Design review: a nanobody against ribosomal protein bS20

Small ribosomal subunit protein bS20 from Myxococcia poses an awkward chemical problem: its helices are rich in long, flexible, charged side chains, and a binder must compensate for any water it strips from them.

Target sequence: MANHKSALKRNRQNIKRREANRVLRSGMRTQLKKAREEIQKGGADWKEGEVKAAVRSLAAMAQKGILKRTTASRRISRLMKAANAS

Starting nanobody (VHH), 125 residues: QVQLVETGGGLVQAGGSLRLSCAASGRSFSALYMAWFRQAPGTEREFVALISGNGATLYADSVKGRFVISRDNDKNMAYLQMNSLKSEDTAIYYCGAARFIVDAGIVPPSEIEYWGQGTQVTVSS

Computed backbone of the complex, before any changes:
Amino acid sequence: MANHKSALKRNRQNIKRREANRVLRSGMRTQLKKAREEIQKGGADWKEGEVKAAVRSLAAMAQKGILKRTTASRRISRLMKAANAS
Amino acid sequence: QVQLVETGGGLVQAGGSLRLSCAASGRSFSALYMAWFRQAPGTEREFVALISGNGATLYADSVKGRFVISRDNDKNMAYLQMNSLKSEDTAIYYCGAARFIVDAGIVPPSEIEYWGQGTQVTVSS
């Protein structure tokens, strides 16, 4: 009886976590799109604007385990290099 | 900077409906998470709903199935459709915005960068 209620509670919390992570991934994709658009215009400053927001999003997703830390670091480095070259 | 102005609050009978609007001014609306929070007297401001720039949504358990958050990126508007209202829904409702959310599962007020002034919703029995 008690184990069944605990299993249902854990399942609801897992569903909530997946839904929340989906929203965070959606927001990250938007930030990356905006950063790439800013870079494409030229003169982007990775310390400001949309590139900065995208870097913060990648770091946060790595901290939460939604994105591997090595993947996040690689994407951040590539984004900063692109912004500096633009 | 982003400025937010809520409208649509008022008095409504239990079981009724009300639609809140949030007009945003400023840069890059489509890059913002938009959120609604509410605060009843003597309580802390509590999360109600969140919508990402692409339209992904999340709701507090207490409102899921009754409230619908939406946005119109062309008009820089966010909305909260509130149906099947209960007396416990009585509160000041705040529109919030942030470019960055760390924990969408429990969105604390401290993650919100920009707030509106709030609009009162009162549900009478």

All structures and binding effects described here are computed, not measured. Numbering is sequential along each chain and follows no antibody scheme. Each candidate carries replacements in the parent, the best binder so far.

1. Phe100Glu and Ala104Val, both in CDR3, are assessed together. Predicted verdict: a loss. Neither the starting design nor this candidate has a reliable placement on the target, so contacts cannot explain the difference. The starting design remains the parent.

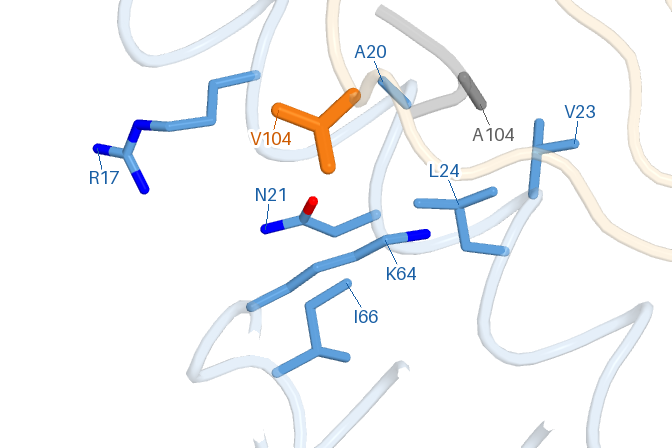
Ala104Val near target Ala20, Val23 and Leu24, with the old side chain gray, the new one orange and target residues blue. The close-ups each come from a single predicted structure, whose polar contacts are dashed; the text counts only contacts that most of the models share.

2. As far as predicted binding goes, Asn54Gly in CDR2 is highly beneficial. The binder now adopts a defined pose, with a backbone hydrogen bond from Gly54 to target Thr30. Glycine's flexibility and lack of a side chain may let the loop approach the helix. This candidate becomes the parent.

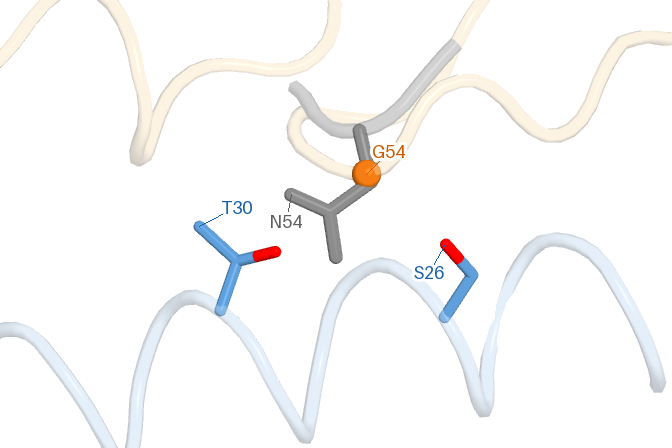
Asn54Gly beside target Ser26 and Thr30.

3. Introduced together, Leu58Tyr, Arg99Leu and Phe100Val severely compromise predicted affinity. In the parent, CDR2's Leu58 rests on target Glu19 and Ala20. In CDR3, Arg99 forms a salt bridge with target Glu50, and Phe100 covers target Arg56, Ser57 and Ala60. The candidate has no dependable pose, and no single replacement can be blamed.

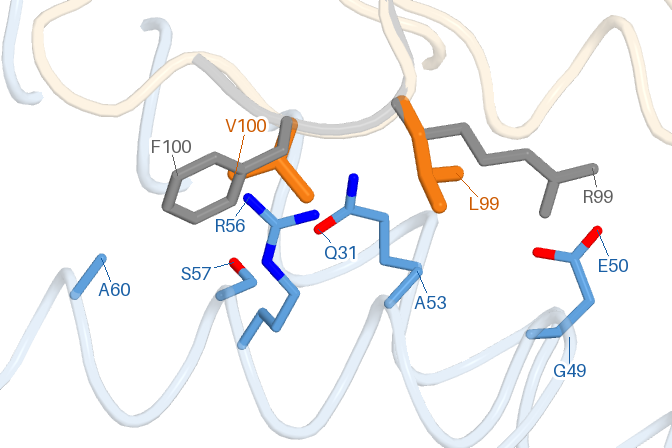
Phe100Val and Arg99Leu overlaid on the parent's pose, near target Glu50, Ala53 and Arg56.

4. Expected binding after Tyr33Ser, Ala56Val and Ala104Ile: greatly reduced. The parent's Tyr33 (CDR1), Ala56 (CDR2) and Ala104 (CDR3) converge on target Val23. Removing a ring while enlarging both alanines plausibly spoils that nonpolar fit, and the binder's placement becomes uncertain.

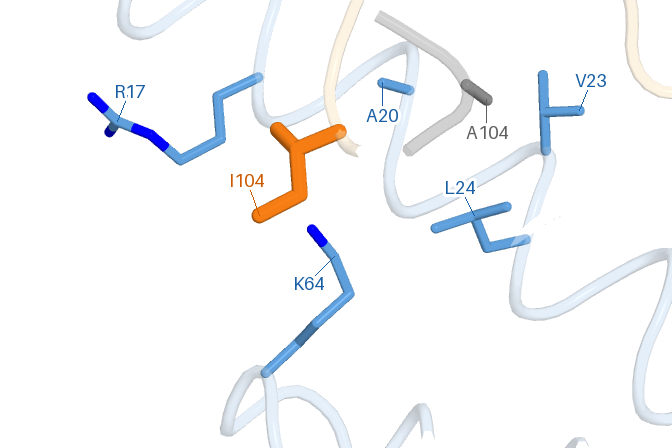
Ala104Ile overlaid on the parent's pose, near target Ala20, Val23 and Leu24.

5. Tyr33Trp is assessed alone. Predicted verdict: a large loss. Tyr33 lies over target Val23, Leu24 and Gly27 and hydrogen-bonds to that leucine's backbone. Tryptophan yields no reliable pose, so aromatic character seems insufficient: tyrosine's size, its hydroxyl or both probably matter.

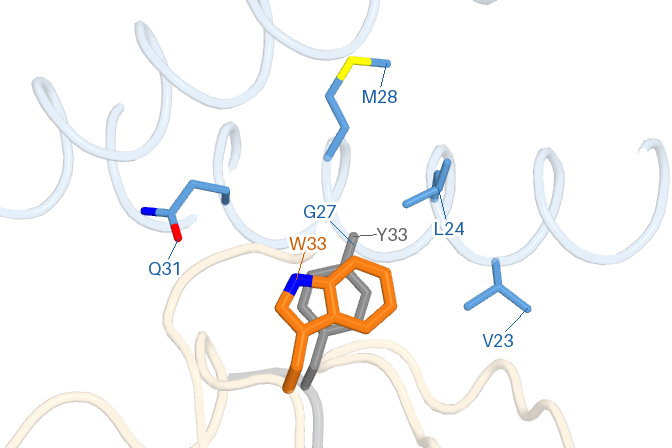
Tyr33Trp beside target Val23, Leu24 and Gly27.

6. For modelled binding, the combination of Arg99Leu, Phe100Val and Asp103Ser in CDR3 is beneficial. Leu99 keeps a backbone hydrogen bond to target Gln31 and trades the salt bridge for nonpolar contact with target Ala53. Val100 retains only target Arg56, while position 103 shifts from grazing target Lys64 to grazing target Ala20 and Leu24. Elsewhere, binder Ala31 gains a backbone hydrogen bond to target Gln31, binder Val102 meets target Ala60, and binder Glu113 pairs with target Arg56. All three replacements carry forward. Two also appear in candidate 3, casting suspicion on its Leu58Tyr.

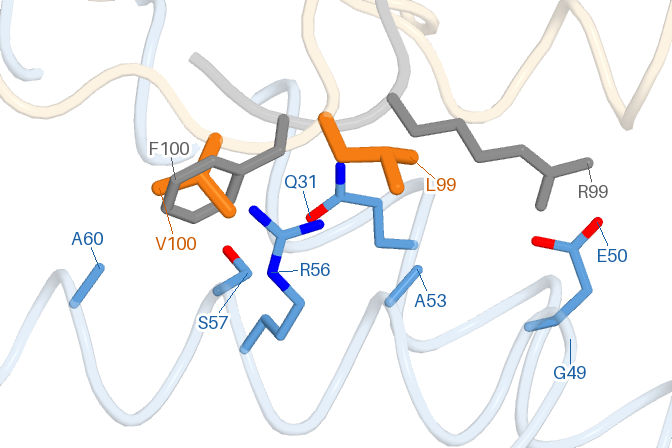
Phe100Val and Arg99Leu near target Gln31, Ala53 and Arg56.

7. With Tyr33Thr, Gly54Leu and Ala56Ile introduced, computed affinity falls steeply. No clear pose remains. Threonine probably cannot reach the target Leu24 backbone as tyrosine does, and the bulkier CDR2 residues may crowd target Thr30 and Val23, though these effects cannot be separated.

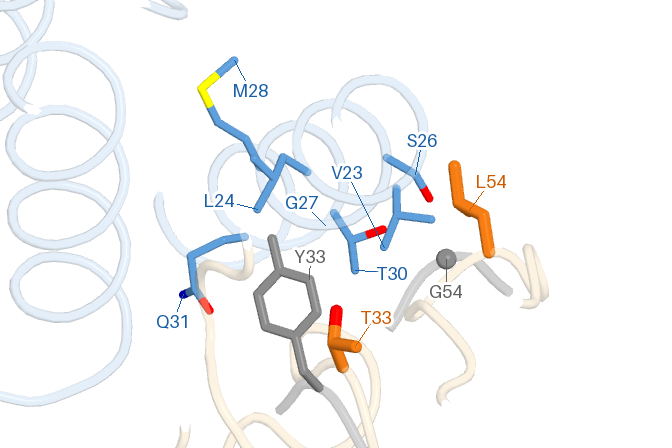
Tyr33Thr and Gly54Leu near target Leu24, Gly27 and Thr30.

8. Predicted binding after Ser52Asp in CDR2: sharply reduced. Ser52 nestles against target Ser26 and hydrogen-bonds to it, whereas aspartate leaves the pose unresolved. This close polar contact probably has little room for a larger, charged group.

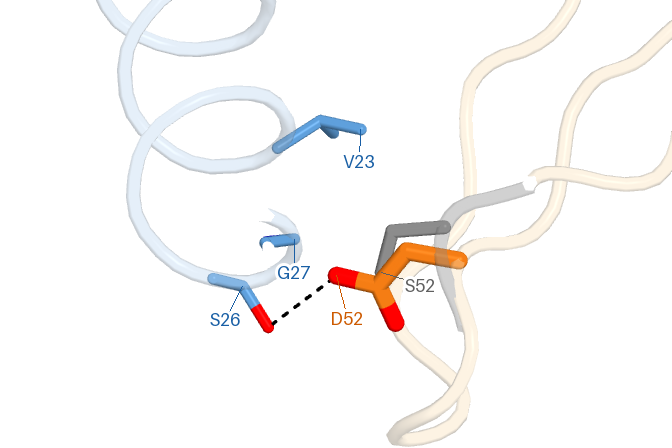
Ser52Asp beside target Val23, Ser26 and Gly27.

9. Ser28Ala, Leu58Trp and Ala104Ile are assessed together. Computed verdict: a large loss. In the parent, CDR1's Ser28 hydrogen-bonds to target Glu50, while Leu58 and Ala104 both lie near target Ala20. The missing hydroxyl or the added bulk could be responsible, but there is no trustworthy pose to distinguish them.

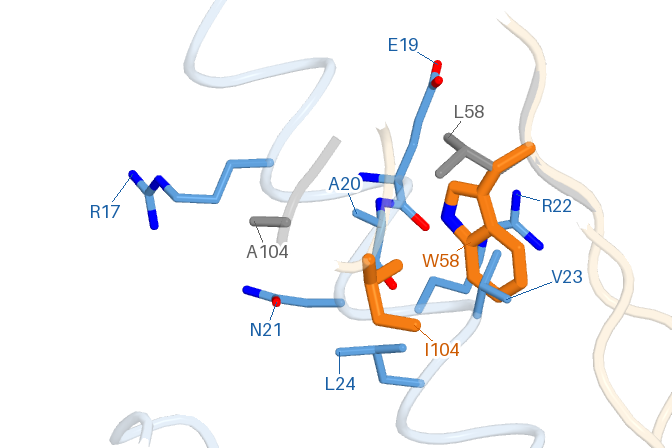
Leu58Trp and Ala104Ile overlaid on the parent's pose, near target Glu19, Ala20 and Asn21.

10. As far as predicted binding goes, the reversion Leu99Arg is detrimental. Arginine regains its salt bridge with target Glu50 and still contacts target Ala53. However, binder positions 99 and 31 lose their backbone hydrogen bonds to target Gln31, and binder Glu113 loses target Arg56. Leucine stays, apparently because the network it supports outweighs one charge pair.

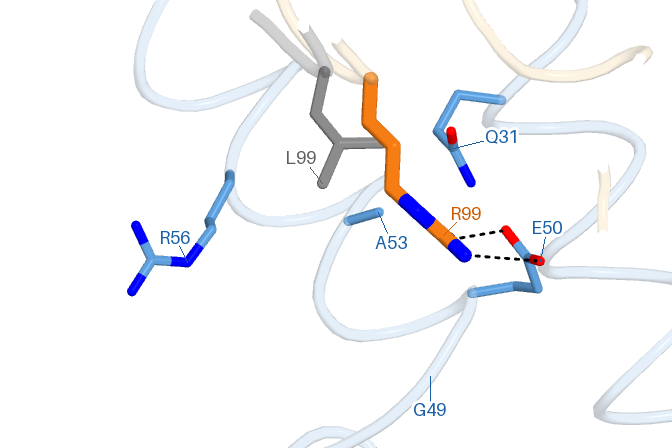
Leu99Arg among target Gln31, Glu50, Ala53 and Arg56.

11. Introduced into the binder, Ser28Ala and Leu58Phe improve predicted affinity. Phe58 covers target Glu19 and Ala20 as leucine does, perhaps more fully with its flat ring. Ala28 gives up the hydrogen bond and only brushes target Glu50, which gains a salt bridge with binder Arg27. Either replacement could supply the benefit, and both carry forward.

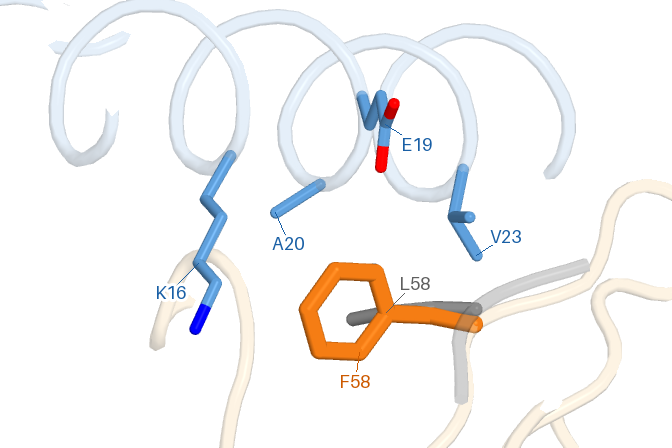
Leu58Phe beside target Glu19, Ala20 and Val23.

12. Modelled binding after Phe58Tyr, Gly105Tyr and Val107Thr: much reduced. In the parent's CDR3, Gly105 skims target Ala20 and Val107 makes no lasting target contact. A ring at 105 might crowd the helix, or a hydroxyl at 58 disturb packing on target Glu19, but the candidate's pose is too uncertain to tell.

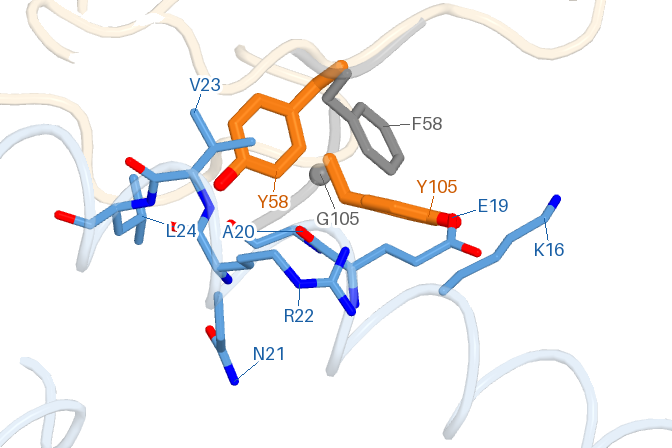
Phe58Tyr and Gly105Tyr overlaid on the parent's pose, near target Glu19 and Ala20.

13. Tyr33His, Ala56Ser and Val102Met are assessed together. Predicted verdict: a heavy loss. The first two add polarity where the parent covers target Val23, and the third lengthens a CDR3 side chain resting against target Ala60 and Lys64. Any of these could explain why no settled pose emerges.

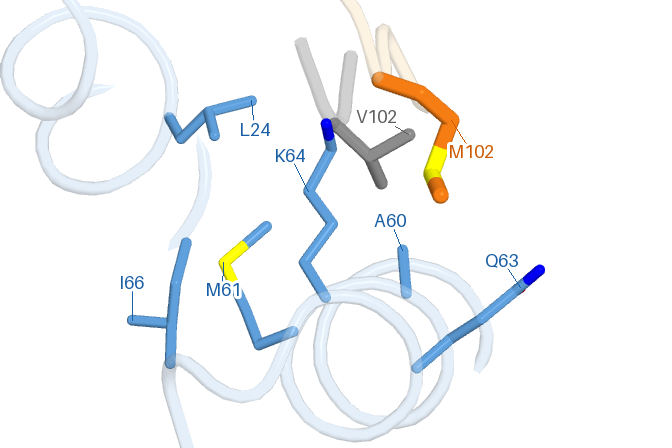
Val102Met near target Leu24, Ala60 and Lys64.

14. For computed binding, the combination of Gly54Asp, Ala56Gly and Phe58Leu is strongly detrimental. A pose persists, but Asp54 hydrogen-bonds to target Ser26 in place of glycine's backbone bond to target Thr30. Leu58 adds contact with target Val23, yet Gly56 scarcely reaches that valine, and binder Tyr33 and Leu50 lose it. Binder Arg27's salt bridge also disappears. Loosened packing around target Val23 is a plausible cause.

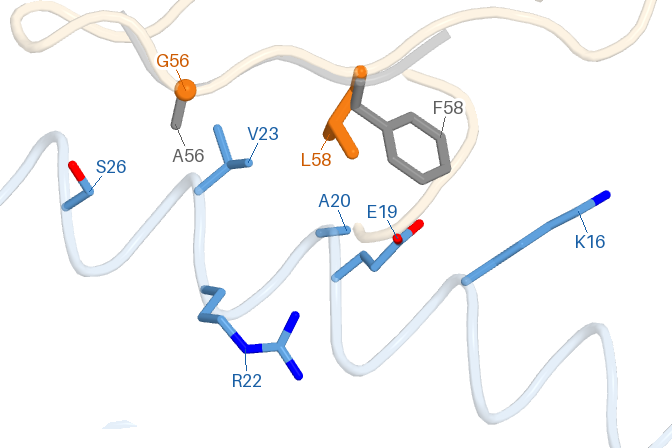
Phe58Leu and Ala56Gly near target Glu19, Ala20 and Val23.

15. Introduced as a pair, Phe58Tyr and Val107Thr severely compromise expected affinity. The pose is lost even with Gly105 intact. Every candidate so far with Tyr58 fares this way, suggesting that its hydroxyl suits the surface at target Glu19 and Ala20 poorly. An indirect effect of Val107Thr remains possible.

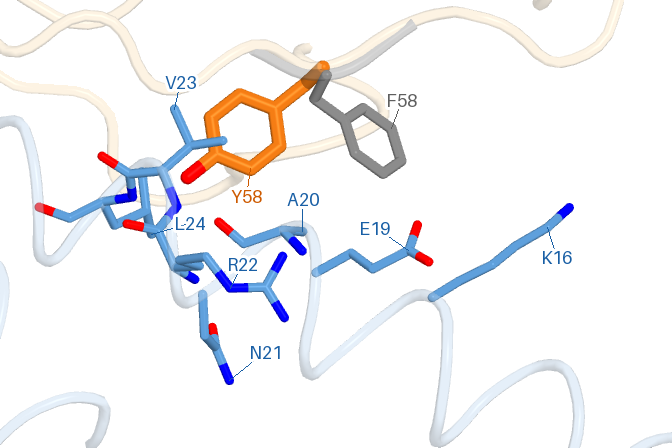
Phe58Tyr overlaid on the parent's pose, near target Glu19, Ala20 and Val23.

16. Predicted binding after Ser52Phe and Val102Phe: greatly reduced. Position 52 loses the hydroxyl suited to target Ser26, and position 102 presents a large ring where valine fits against target Ala60 and Lys64. No credible pose results, possibly through crowding at either place.

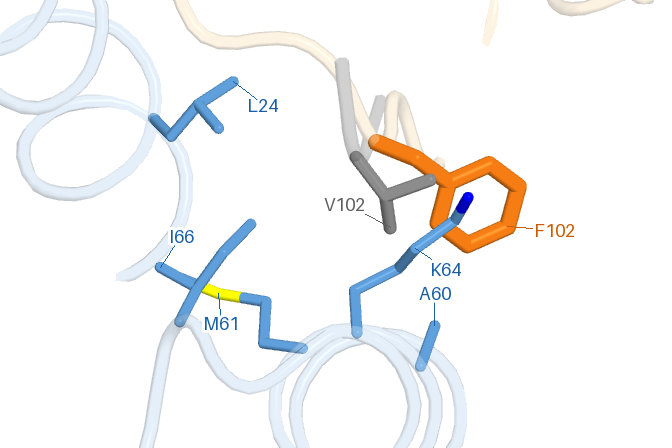
Val102Phe overlaid on the parent's pose, near target Ala60, Met61 and Lys64.

17. Leu99Thr is assessed alone. Modelled verdict: a loss. Threonine hydrogen-bonds to target Arg56 but gives up leucine's contact with target Ala53 and the backbone bond to target Gln31. As with arginine, a new polar interaction seems not to repay what it displaces.

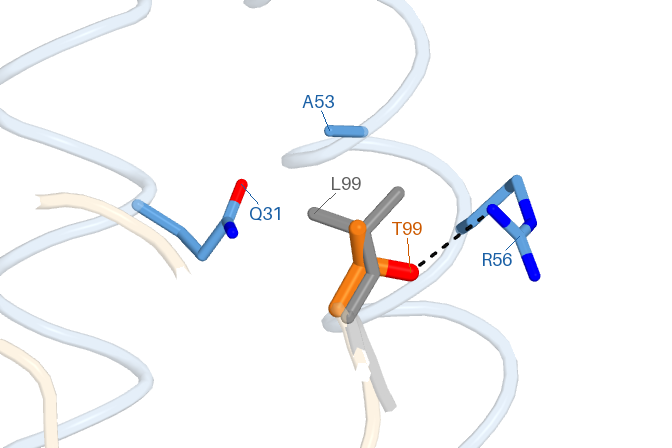
Leu99Thr beside target Gln31, Ala53 and Arg56.

18. As far as predicted binding goes, Ala28Lys, Ala31Tyr and Ser52Leu together are highly detrimental. Lysine might complement target Glu50, but no reliable pose supports this. Added bulk could disrupt the backbone bond from CDR1's Ala31 to target Gln31, and leucine cannot reproduce serine's hydrogen bond to target Ser26.

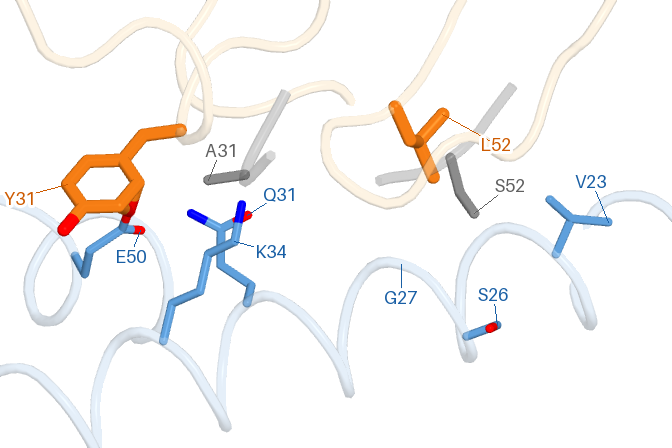
Ala31Tyr and Ser52Leu near target Ser26, Gly27 and Gln31.

Candidate 11 is the best design overall, carrying Ser28Ala, Asn54Gly, Leu58Phe, Arg99Leu, Phe100Val and Asp103Ser. It is predicted to bind far better than the starting nanobody, with moderate confidence in the modelled interface.

Final sequence: QVQLVETGGGLVQAGGSLRLSCAASGRAFSALYMAWFRQAPGTEREFVALISGGGATFYADSVKGRFVISRDNDKNMAYLQMNSLKSEDTAIYYCGAALVIVSAGIVPPSEIEYWGQGTQVTVSS

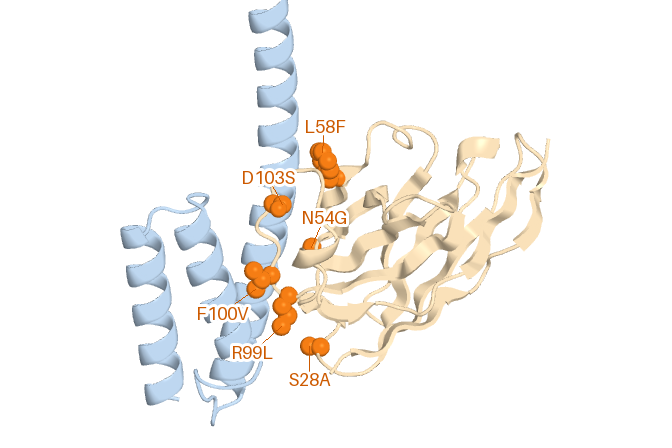
The whole final complex, with the target pale blue, the binder pale orange and side chains that differ from the start as orange spheres.

The predictions favor a binder that fits closely along the target helix from Glu19 to Gln31. Binder Tyr33 supplies a ring and a hydrogen bond at target Val23, Leu24 and Gly27. Beside it, CDR2 does best with small residues: Ser52 for target Ser26, Gly54 for target Thr30 and Ala56 for target Val23. Binder Phe58 adds a nonpolar ring over target Glu19 and Ala20.

Along target Ala53 to Lys64, the predictions favor aliphatic CDR3 residues: Leu99, Val100 and Val102. Salt bridges complete the interface, joining binder Arg27, Asp61, Lys64 and Glu113 to target Glu50, Lys16, Glu19 and Arg56, respectively.

Single replacements support Tyr33, Ser52, Gly54 and Leu99 most directly, while the other preferences rest on combined changes or modelled contacts. The predictions argue against replacing those four, and more tentatively against tyrosine or tryptophan at binder position 58 and extra bulk at 56, 102 or 104. They also disfavor a new polar contact that costs the packing around target Val23 or the backbone bonds to target Gln31.